The target was the Pcc1-like subunit of the KEOPS complex from Methanomicrobiales. Its site comprised a strand near the N-terminus and an adjoining helical surface.

Target sequence: MMHQAVFRVETHQAQIICKSINPESEDENPGRSFGRCRMCTENILEISLDASDLSALRAALNTWLRQIQVASEMIDRTQI

Starting minibinder, 65 residues: MKIKKEDFKPSDGSARELFDAMFSDVVEQIFKLMKQSNNVELYIKVDGTVFYFDKDGNLYVRKLN

Computed backbone of the complex, before any changes:
């Protein structure tokens, strides 16, 4: 795909967050984007996004960033 | 794809204005995530141009061949 985004989040919750959102990586917008989450290290998760156009890339970025935020907040409220 | 920070140069303000025009709502989400996490790094490739947003919020740009 012509457009890509890769972002890395360093957090002590990286593994839990990555497992929490990974199944939703297959539920992408109809703009033909693809996302995946993997562990770089024990404390760093990496999101890789590929999109066919800019609008799809923006939508995927917003979706994945929001999912990470929600997972992080849920973990903070239930565990620490 | 491995993208290393040292392969980039600091951008001027025109590159940041272009990035903000394309990704203004994404920038807001990035800052929100930075408040909740230790560090966030972001690489965005649009056509032959790569934007790198480091953990301190500095924008860098590199044009791929």
């Amino acid at each position: 795909m012509m457009h890509q985004a890769v972002f890395r989040v360093e957090t002590h919750q990286a593994q839990i967050i990555c497992k929490s959102i990974n199944p939703e990586s297959e539920d992408e917008n109809p703009g033909r984007s693809f996302g995946r989450c993997r562990m770089c290290t024990e404390n760093i998760l990496e999101i890789s996004l590929d999109a066919s156009d800019l609008s799809a890339l923006r939508a995927a970025l917003n979706t994945w960033l929001r999912q990470i935020q929600v997972a992080s907040e849920m973990i903070d409220r239930t565990q620490i | 794809m491995k993208i290393k920070k040292e392969d980039f140069k600091p951008s001027d303000g025109s590159a940041r204005e272009l990035f903000d025009a394309m990704f203004s709502d994404v920038v807001e989400q990035i800052f929100k995530l930075m408040k909740q996490s230790n560090n966030v790094e972001l690489y965005i490739k649009v056509d032959g141009t790569v934007f790198y947003f480091d953990k301190d919020g500095n924008l860098y740009v590199r044009k791929l061949n």

The binder's first strand paired with target residues Q4 to E10, while its first helix lay against target L54, L57, R58, L61 and L65. All structures and effects on binding were computed predictions, not measurements. Each round modified the parent sequence, the best design up to that point, and only improvements were inherited.

Round 1 introduced V40Y+V46H+D47Q. In the binder strand, V40 had rested on target V9 and V46 had grazed target H3 and L54; loop residue D47 had made a backbone hydrogen bond to target H3. The predicted effect on binding was unfavorable. The variant could not be placed reliably on the target, so no contact could be blamed.

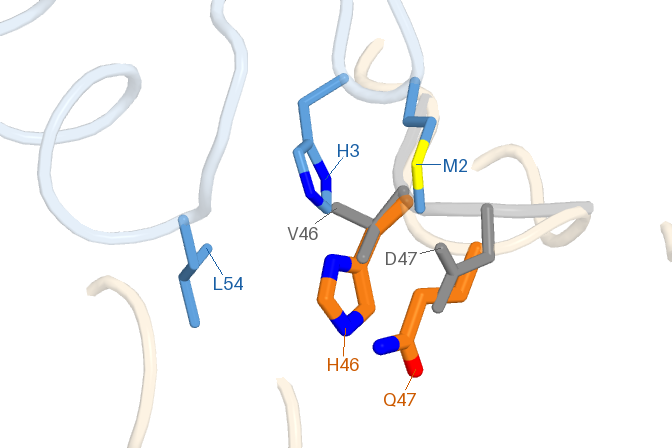
V46H+D47Q near target M2, H3 and L54, with old side chains in gray, new ones in orange and target residues in blue. The close-ups each come from a single predicted structure, whose polar contacts are dashed; the description keeps to bonds found in a majority of the models.

Round 2 made the replacement D25E, lengthening a helix residue that had formed a salt bridge with target R58. Benchmarked against the parent sequence, the variant ranked higher for predicted binding and was adopted. E25 hydrogen-bonded to target N62 instead, and binder M1, I30 and L33 gained packing on target V6, L65 and I68, although F23 left target L57. The longer side chain may have let the helix settle more favorably.

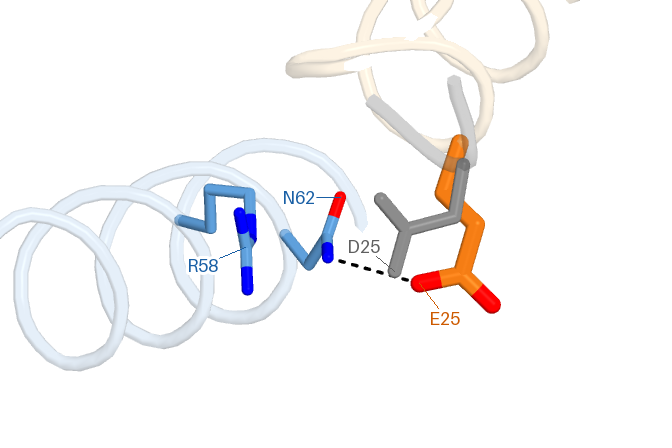
D25E with target R58 and N62.

Round 3 combined M1Q+G13E+G57N. M1 had touched target V6, whereas neither glycine had a lasting partner. So edited, the binder was expected to bind about as strongly, and the parent sequence stayed. Q1 only brushed target R8, and E13 and N57 made no stable contact, suggesting that these positions contributed little.

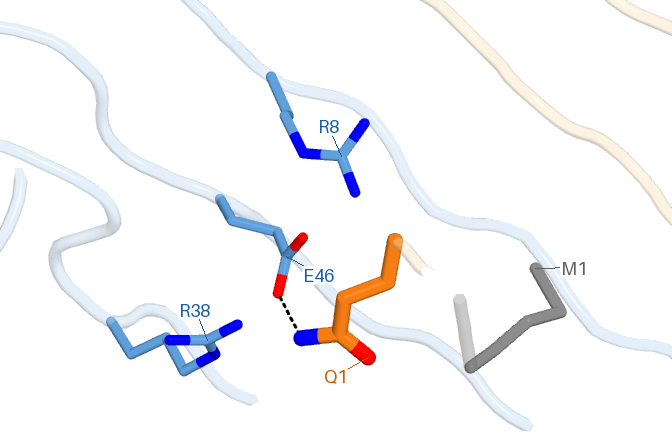
M1Q with target R8, R38 and E46, the old binder superimposed on the new pose.

Round 4 tested E41P+D47M. E41 had paired with the backbone of target R8, and D47 had skimmed target M2 and H3. In silico, the pair lowered affinity. M47 packed against target H3, but the backbone bonds to target R8 and E10 disappeared. Proline lacks an amide hydrogen and probably disrupted the strand pairing, though it was not tested alone.

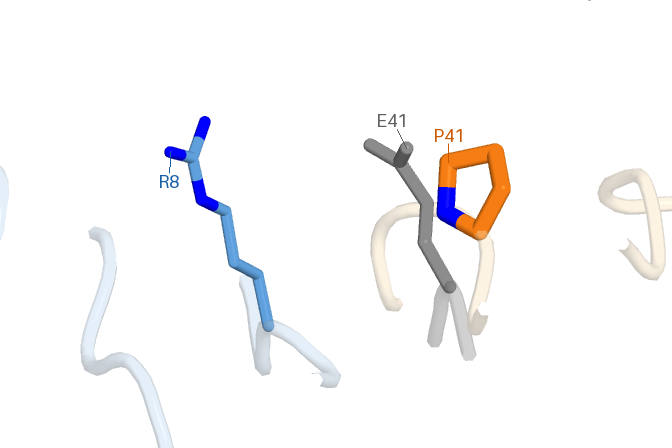
E41P beside target R8.

Round 5 placed Q36R+N38M+N39S at the junction of helix and strand. Q36 had lain loosely by target Q69, S72 and E73, and N38 by target E10 and T11; N39 had hydrogen-bonded to target E10. The modelled variant seemed to bind more strongly and became the parent sequence. R36 hydrogen-bonded to target S72, leaned on target E73 and formed a salt bridge with target D76. M38 packed against target V9 and I68, while S39 preserved the backbone bond. Charge pairing and nonpolar burial may both have helped.

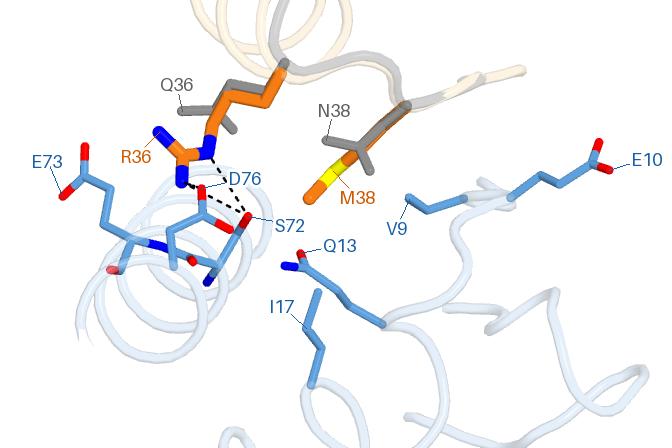
Q36R+N38M with target V9, E10, S72, E73 and D76.

Round 6 brought L33P+R36K+D47E. L33 had covered target I68 and Q69, R36 had engaged target S72, E73 and D76, and D47 had touched target M1. The computed interaction lost strength against the parent sequence. E47 kept its contact, but P33 scarcely reached target Q69 and K36 found no steady partner. Helix distortion by proline and loss of the arginine network were both plausible causes.

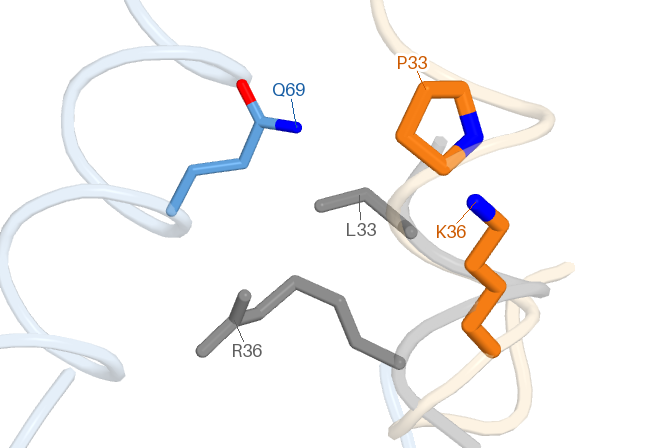
L33P+R36K near target Q69, the old binder superimposed on the new pose.

Round 7 examined E41N+L42E. E41 had held target R8 by backbone pairing and a salt bridge, and L42 had lain against target F7. The predicted effect was strongly unfavorable. N41 retained only the backbone bond, E42 sat against target F7, and binder M38 and V40 lost their packing on target I68 and V9, respectively. A carboxylate in nonpolar surroundings was probably costly, perhaps compounded by the missing salt bridge.

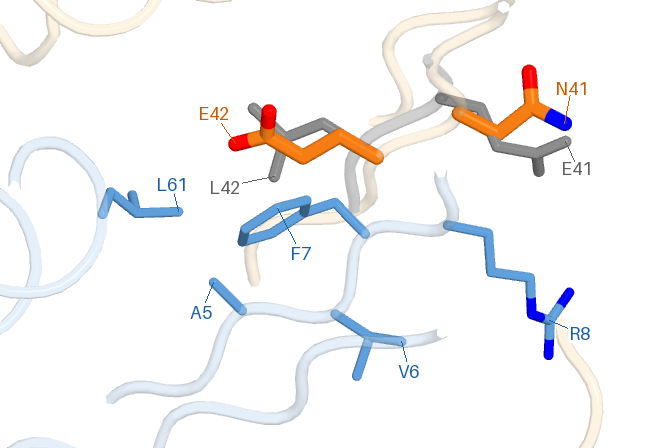
E41N+L42E with target F7, R8 and L61.

Round 8 tried R36Y+K45R, replacing the arginine that met target S72, E73 and D76 and a lysine paired with the backbone of target Q4. The variant ranked about level with the parent sequence for predicted binding and was not kept. Y36 packed against target Q69 and E73 and hydrogen-bonded to the latter, possibly offsetting the lost salt bridge. R45 maintained the backbone bond.

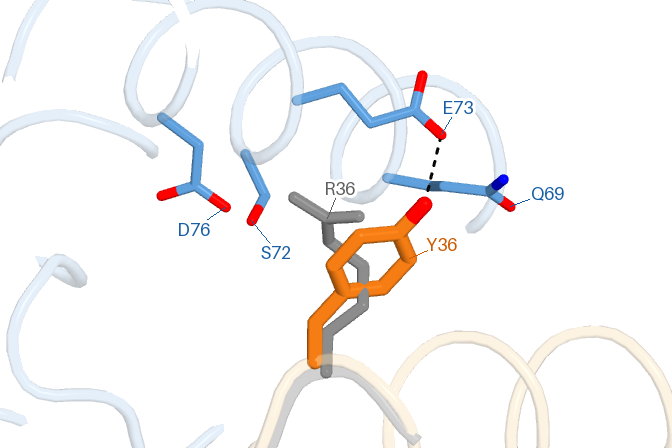
R36Y with target Q69, S72, E73 and D76.

Round 9 isolated V40Y, at the valine resting on target V9. With this replacement, the binder was expected to bind far less strongly. Y40 shifted onto target F7, binder I30 lost target L65, and binder L33 and M38 both lost target I68. The ring was apparently too bulky for the space and displaced its neighbors.

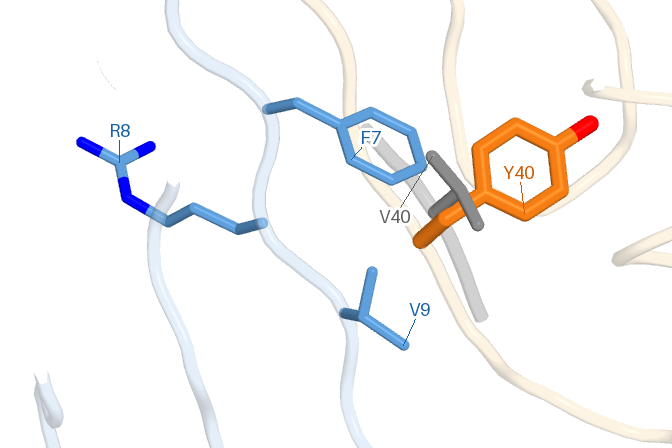
V40Y with target F7, R8 and V9.

Round 10 joined M1Q+Q29N, at residues that had touched target V6 and L65, respectively. In silico, affinity rose, and both replacements were carried forward. Q1 had no persistent contact, while N29 stayed on target L65 and added a hydrogen bond to target N62. Binder E25 also gained a salt bridge with target R66. The shorter amide may have fitted better between the helices, although its effect was not separated.

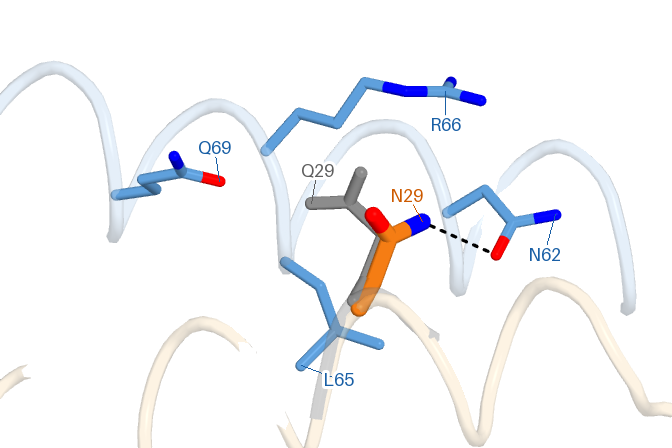
Q29N with target N62, L65, R66 and Q69.

Round 11 made the helix replacement K32I, where lysine had leaned on target Q69. The modelled variant seemed to bind about as strongly as the parent sequence, which was retained. Isoleucine made the same contact, so the charge was probably dispensable.

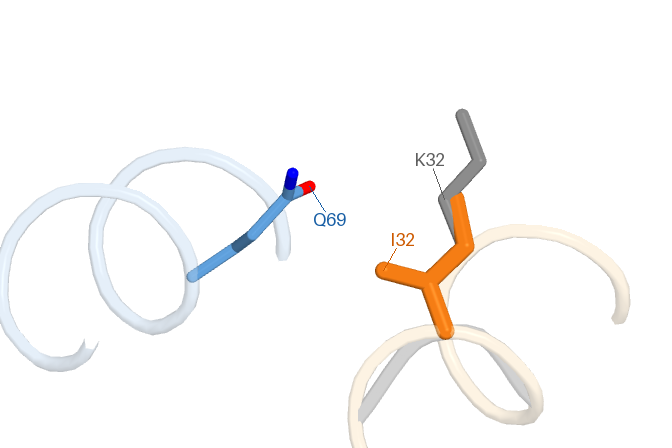
K32I beside target Q69.

Round 12 introduced M38V+V40T. M38 had spanned target V9, T11 and I68, and V40 had also met target V9. The computed interaction weakened. V38 turned to target E10, with packing and a backbone bond, while T40 made only glancing contact with target R8 and V9. The new interactions apparently did not repay the loss of nonpolar packing.

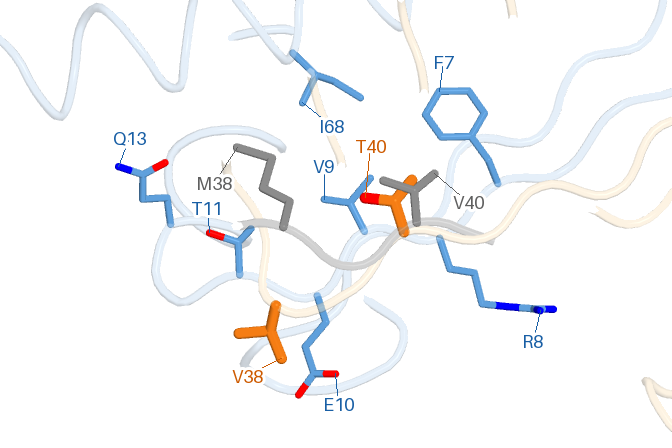
M38V+V40T with target R8, V9, E10, T11 and I68.

Round 13 tested I44R+K45N. I44 had packed against target L61, and K45 had paired with target Q4. The prediction for binding was markedly unfavorable. R44 lay against target L57, N45 lost the backbone bond, and binder E41 lost its salt bridge to target R8. A charge among leucines and a frayed strand end could each have contributed.

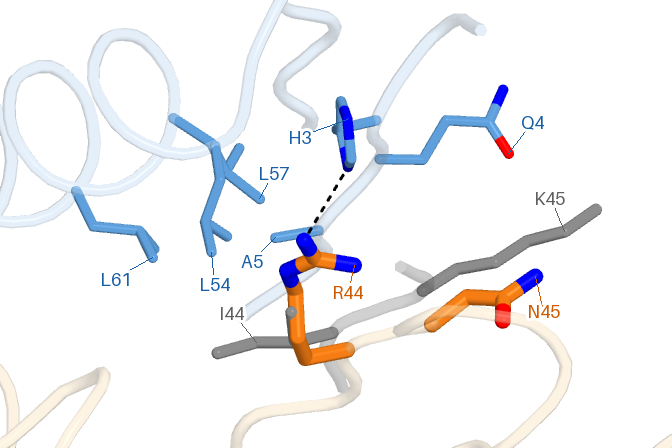
I44R+K45N with target Q4, L54, L57 and L61.

Round 14 examined Y43V, at a strand position bonded to the backbone of target V6. Compared with the parent sequence, it ranked about equally for predicted binding and was set aside. The backbone bond survived, though the salt bridge from binder E41 to target R8 did not. Position 43 appeared to act mainly through its backbone.

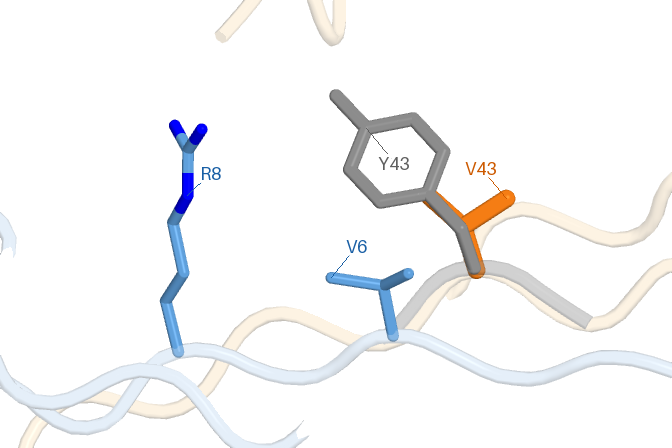
Y43V with target V6 and R8.

Round 15 combined A15E+I44A. Helix residue A15 had no regular target contact, and I44 had rested on target L61. Thus modified, the binder was expected to bind more strongly, and it became the parent sequence. E15 likewise found no partner, and A44 merely brushed target Q4 and A5. The contacts did not explain the gain.

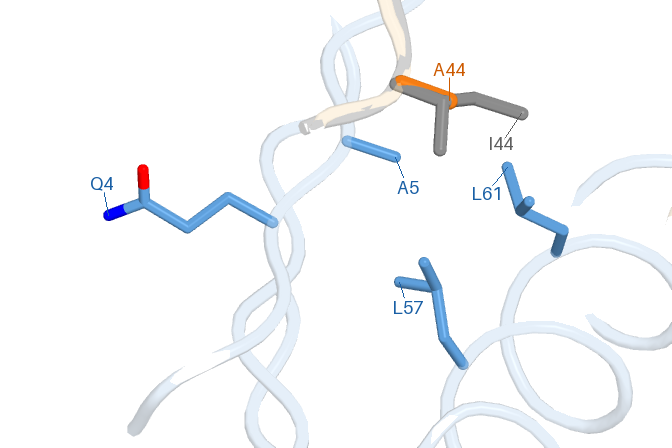
I44A with target Q4, A5, L57 and L61.

Round 16 tried L33T+V40Q, at residues that had covered target I68 and Q69, and target V9, respectively. In silico, affinity fell sharply. T33 kept the same partners and Q40 touched target F7 and V9, but binder V26, N29 and K32 lost contacts along the target helix. Polar groups probably suited this nonpolar cluster poorly.

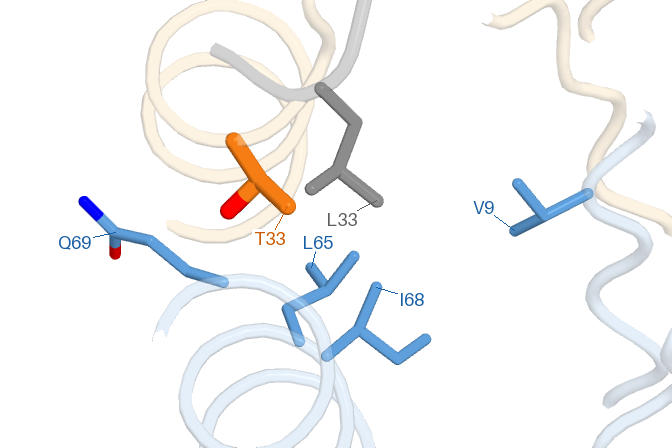
L33T with target V9, L65, I68 and Q69.

Round 17 brought N29V+V40E. N29 had engaged target N62 and L65, and V40 target V9. The modelled variant seemed to bind much less strongly than the parent sequence. V29 packed against target L65 and R66 without the hydrogen bond, E40 lay against target F7 and V9, and binder M38 lost target I68. Burying a charge was a likely penalty, inseparable here from the lost bond.

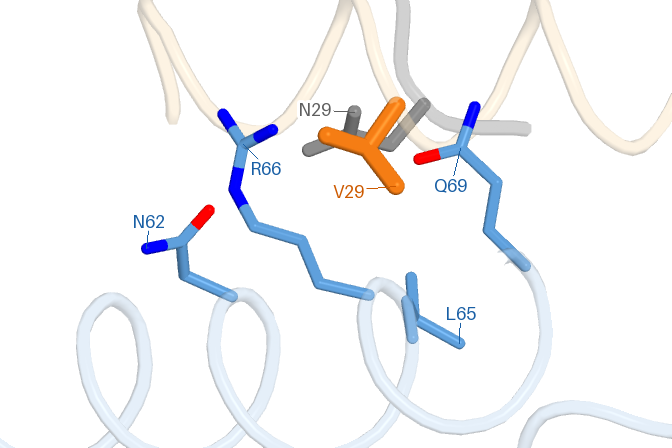
N29V with target N62, L65, R66 and Q69.

Round 18 made the replacement K45V, where lysine had paired with the backbone of target Q4. The computed interaction roughly kept its strength, and the parent sequence stood. Valine preserved that bond and added packing on target Q4, suggesting that the backbone mattered more than the side chain.

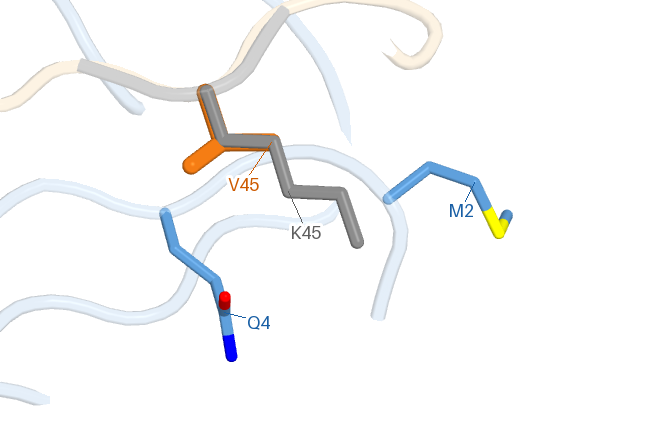
K45V with target M2 and Q4.

The best design came from round 15 and carried M1Q+A15E+D25E+Q29N+Q36R+N38M+N39S+I44A. It ranked far above the start for predicted binding, with a confidently modelled interface.

Final sequence: QKIKKEDFKPSDGSERELFDAMFSEVVENIFKLMKRSMSVELYAKVDGTVFYFDKDGNLYVRKLN

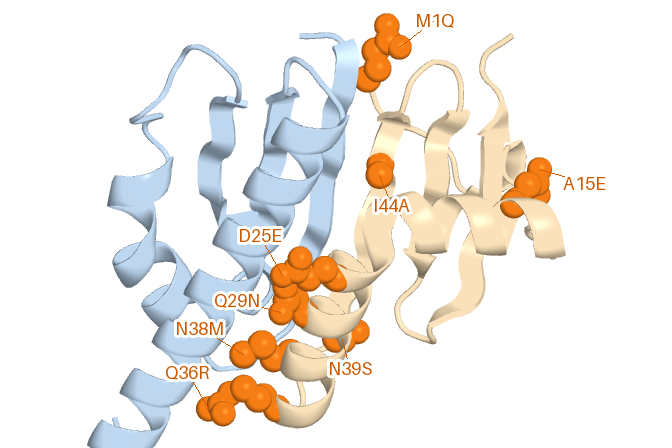
The final complex, with the target in pale blue, the binder in pale orange and side chains that differ from the start as orange spheres.

Overall, the predictions favored a binder strand whose positions 39, 41, 43 and 45 paired with the backbone of target E10, R8, V6 and Q4, with some freedom of side chain at 43 and 45. Beside it they favored nonpolar packing: binder V40 on target V9, L42 on target F7, and L33 and the long M38 on target I68. Binder M22, F23, V26 and I30, never varied, covered the target's leucines.

The favored polar contacts ran along the binder helix: glutamate at 25 for target R66, asparagine at 29 for target N62, and arginine at 36 for target S72 and D76, although a variant with tyrosine there did comparably. Position 44 accommodated a small alanine. The predictions disfavored variants with proline in the contacting helix or strand, or with charge at the nonpolar positions 40, 42 and 44, though these replacements always came with others. Most consistently, they favored a compact, nonpolar valine at 40: every variant with a larger or more polar residue there fared worse.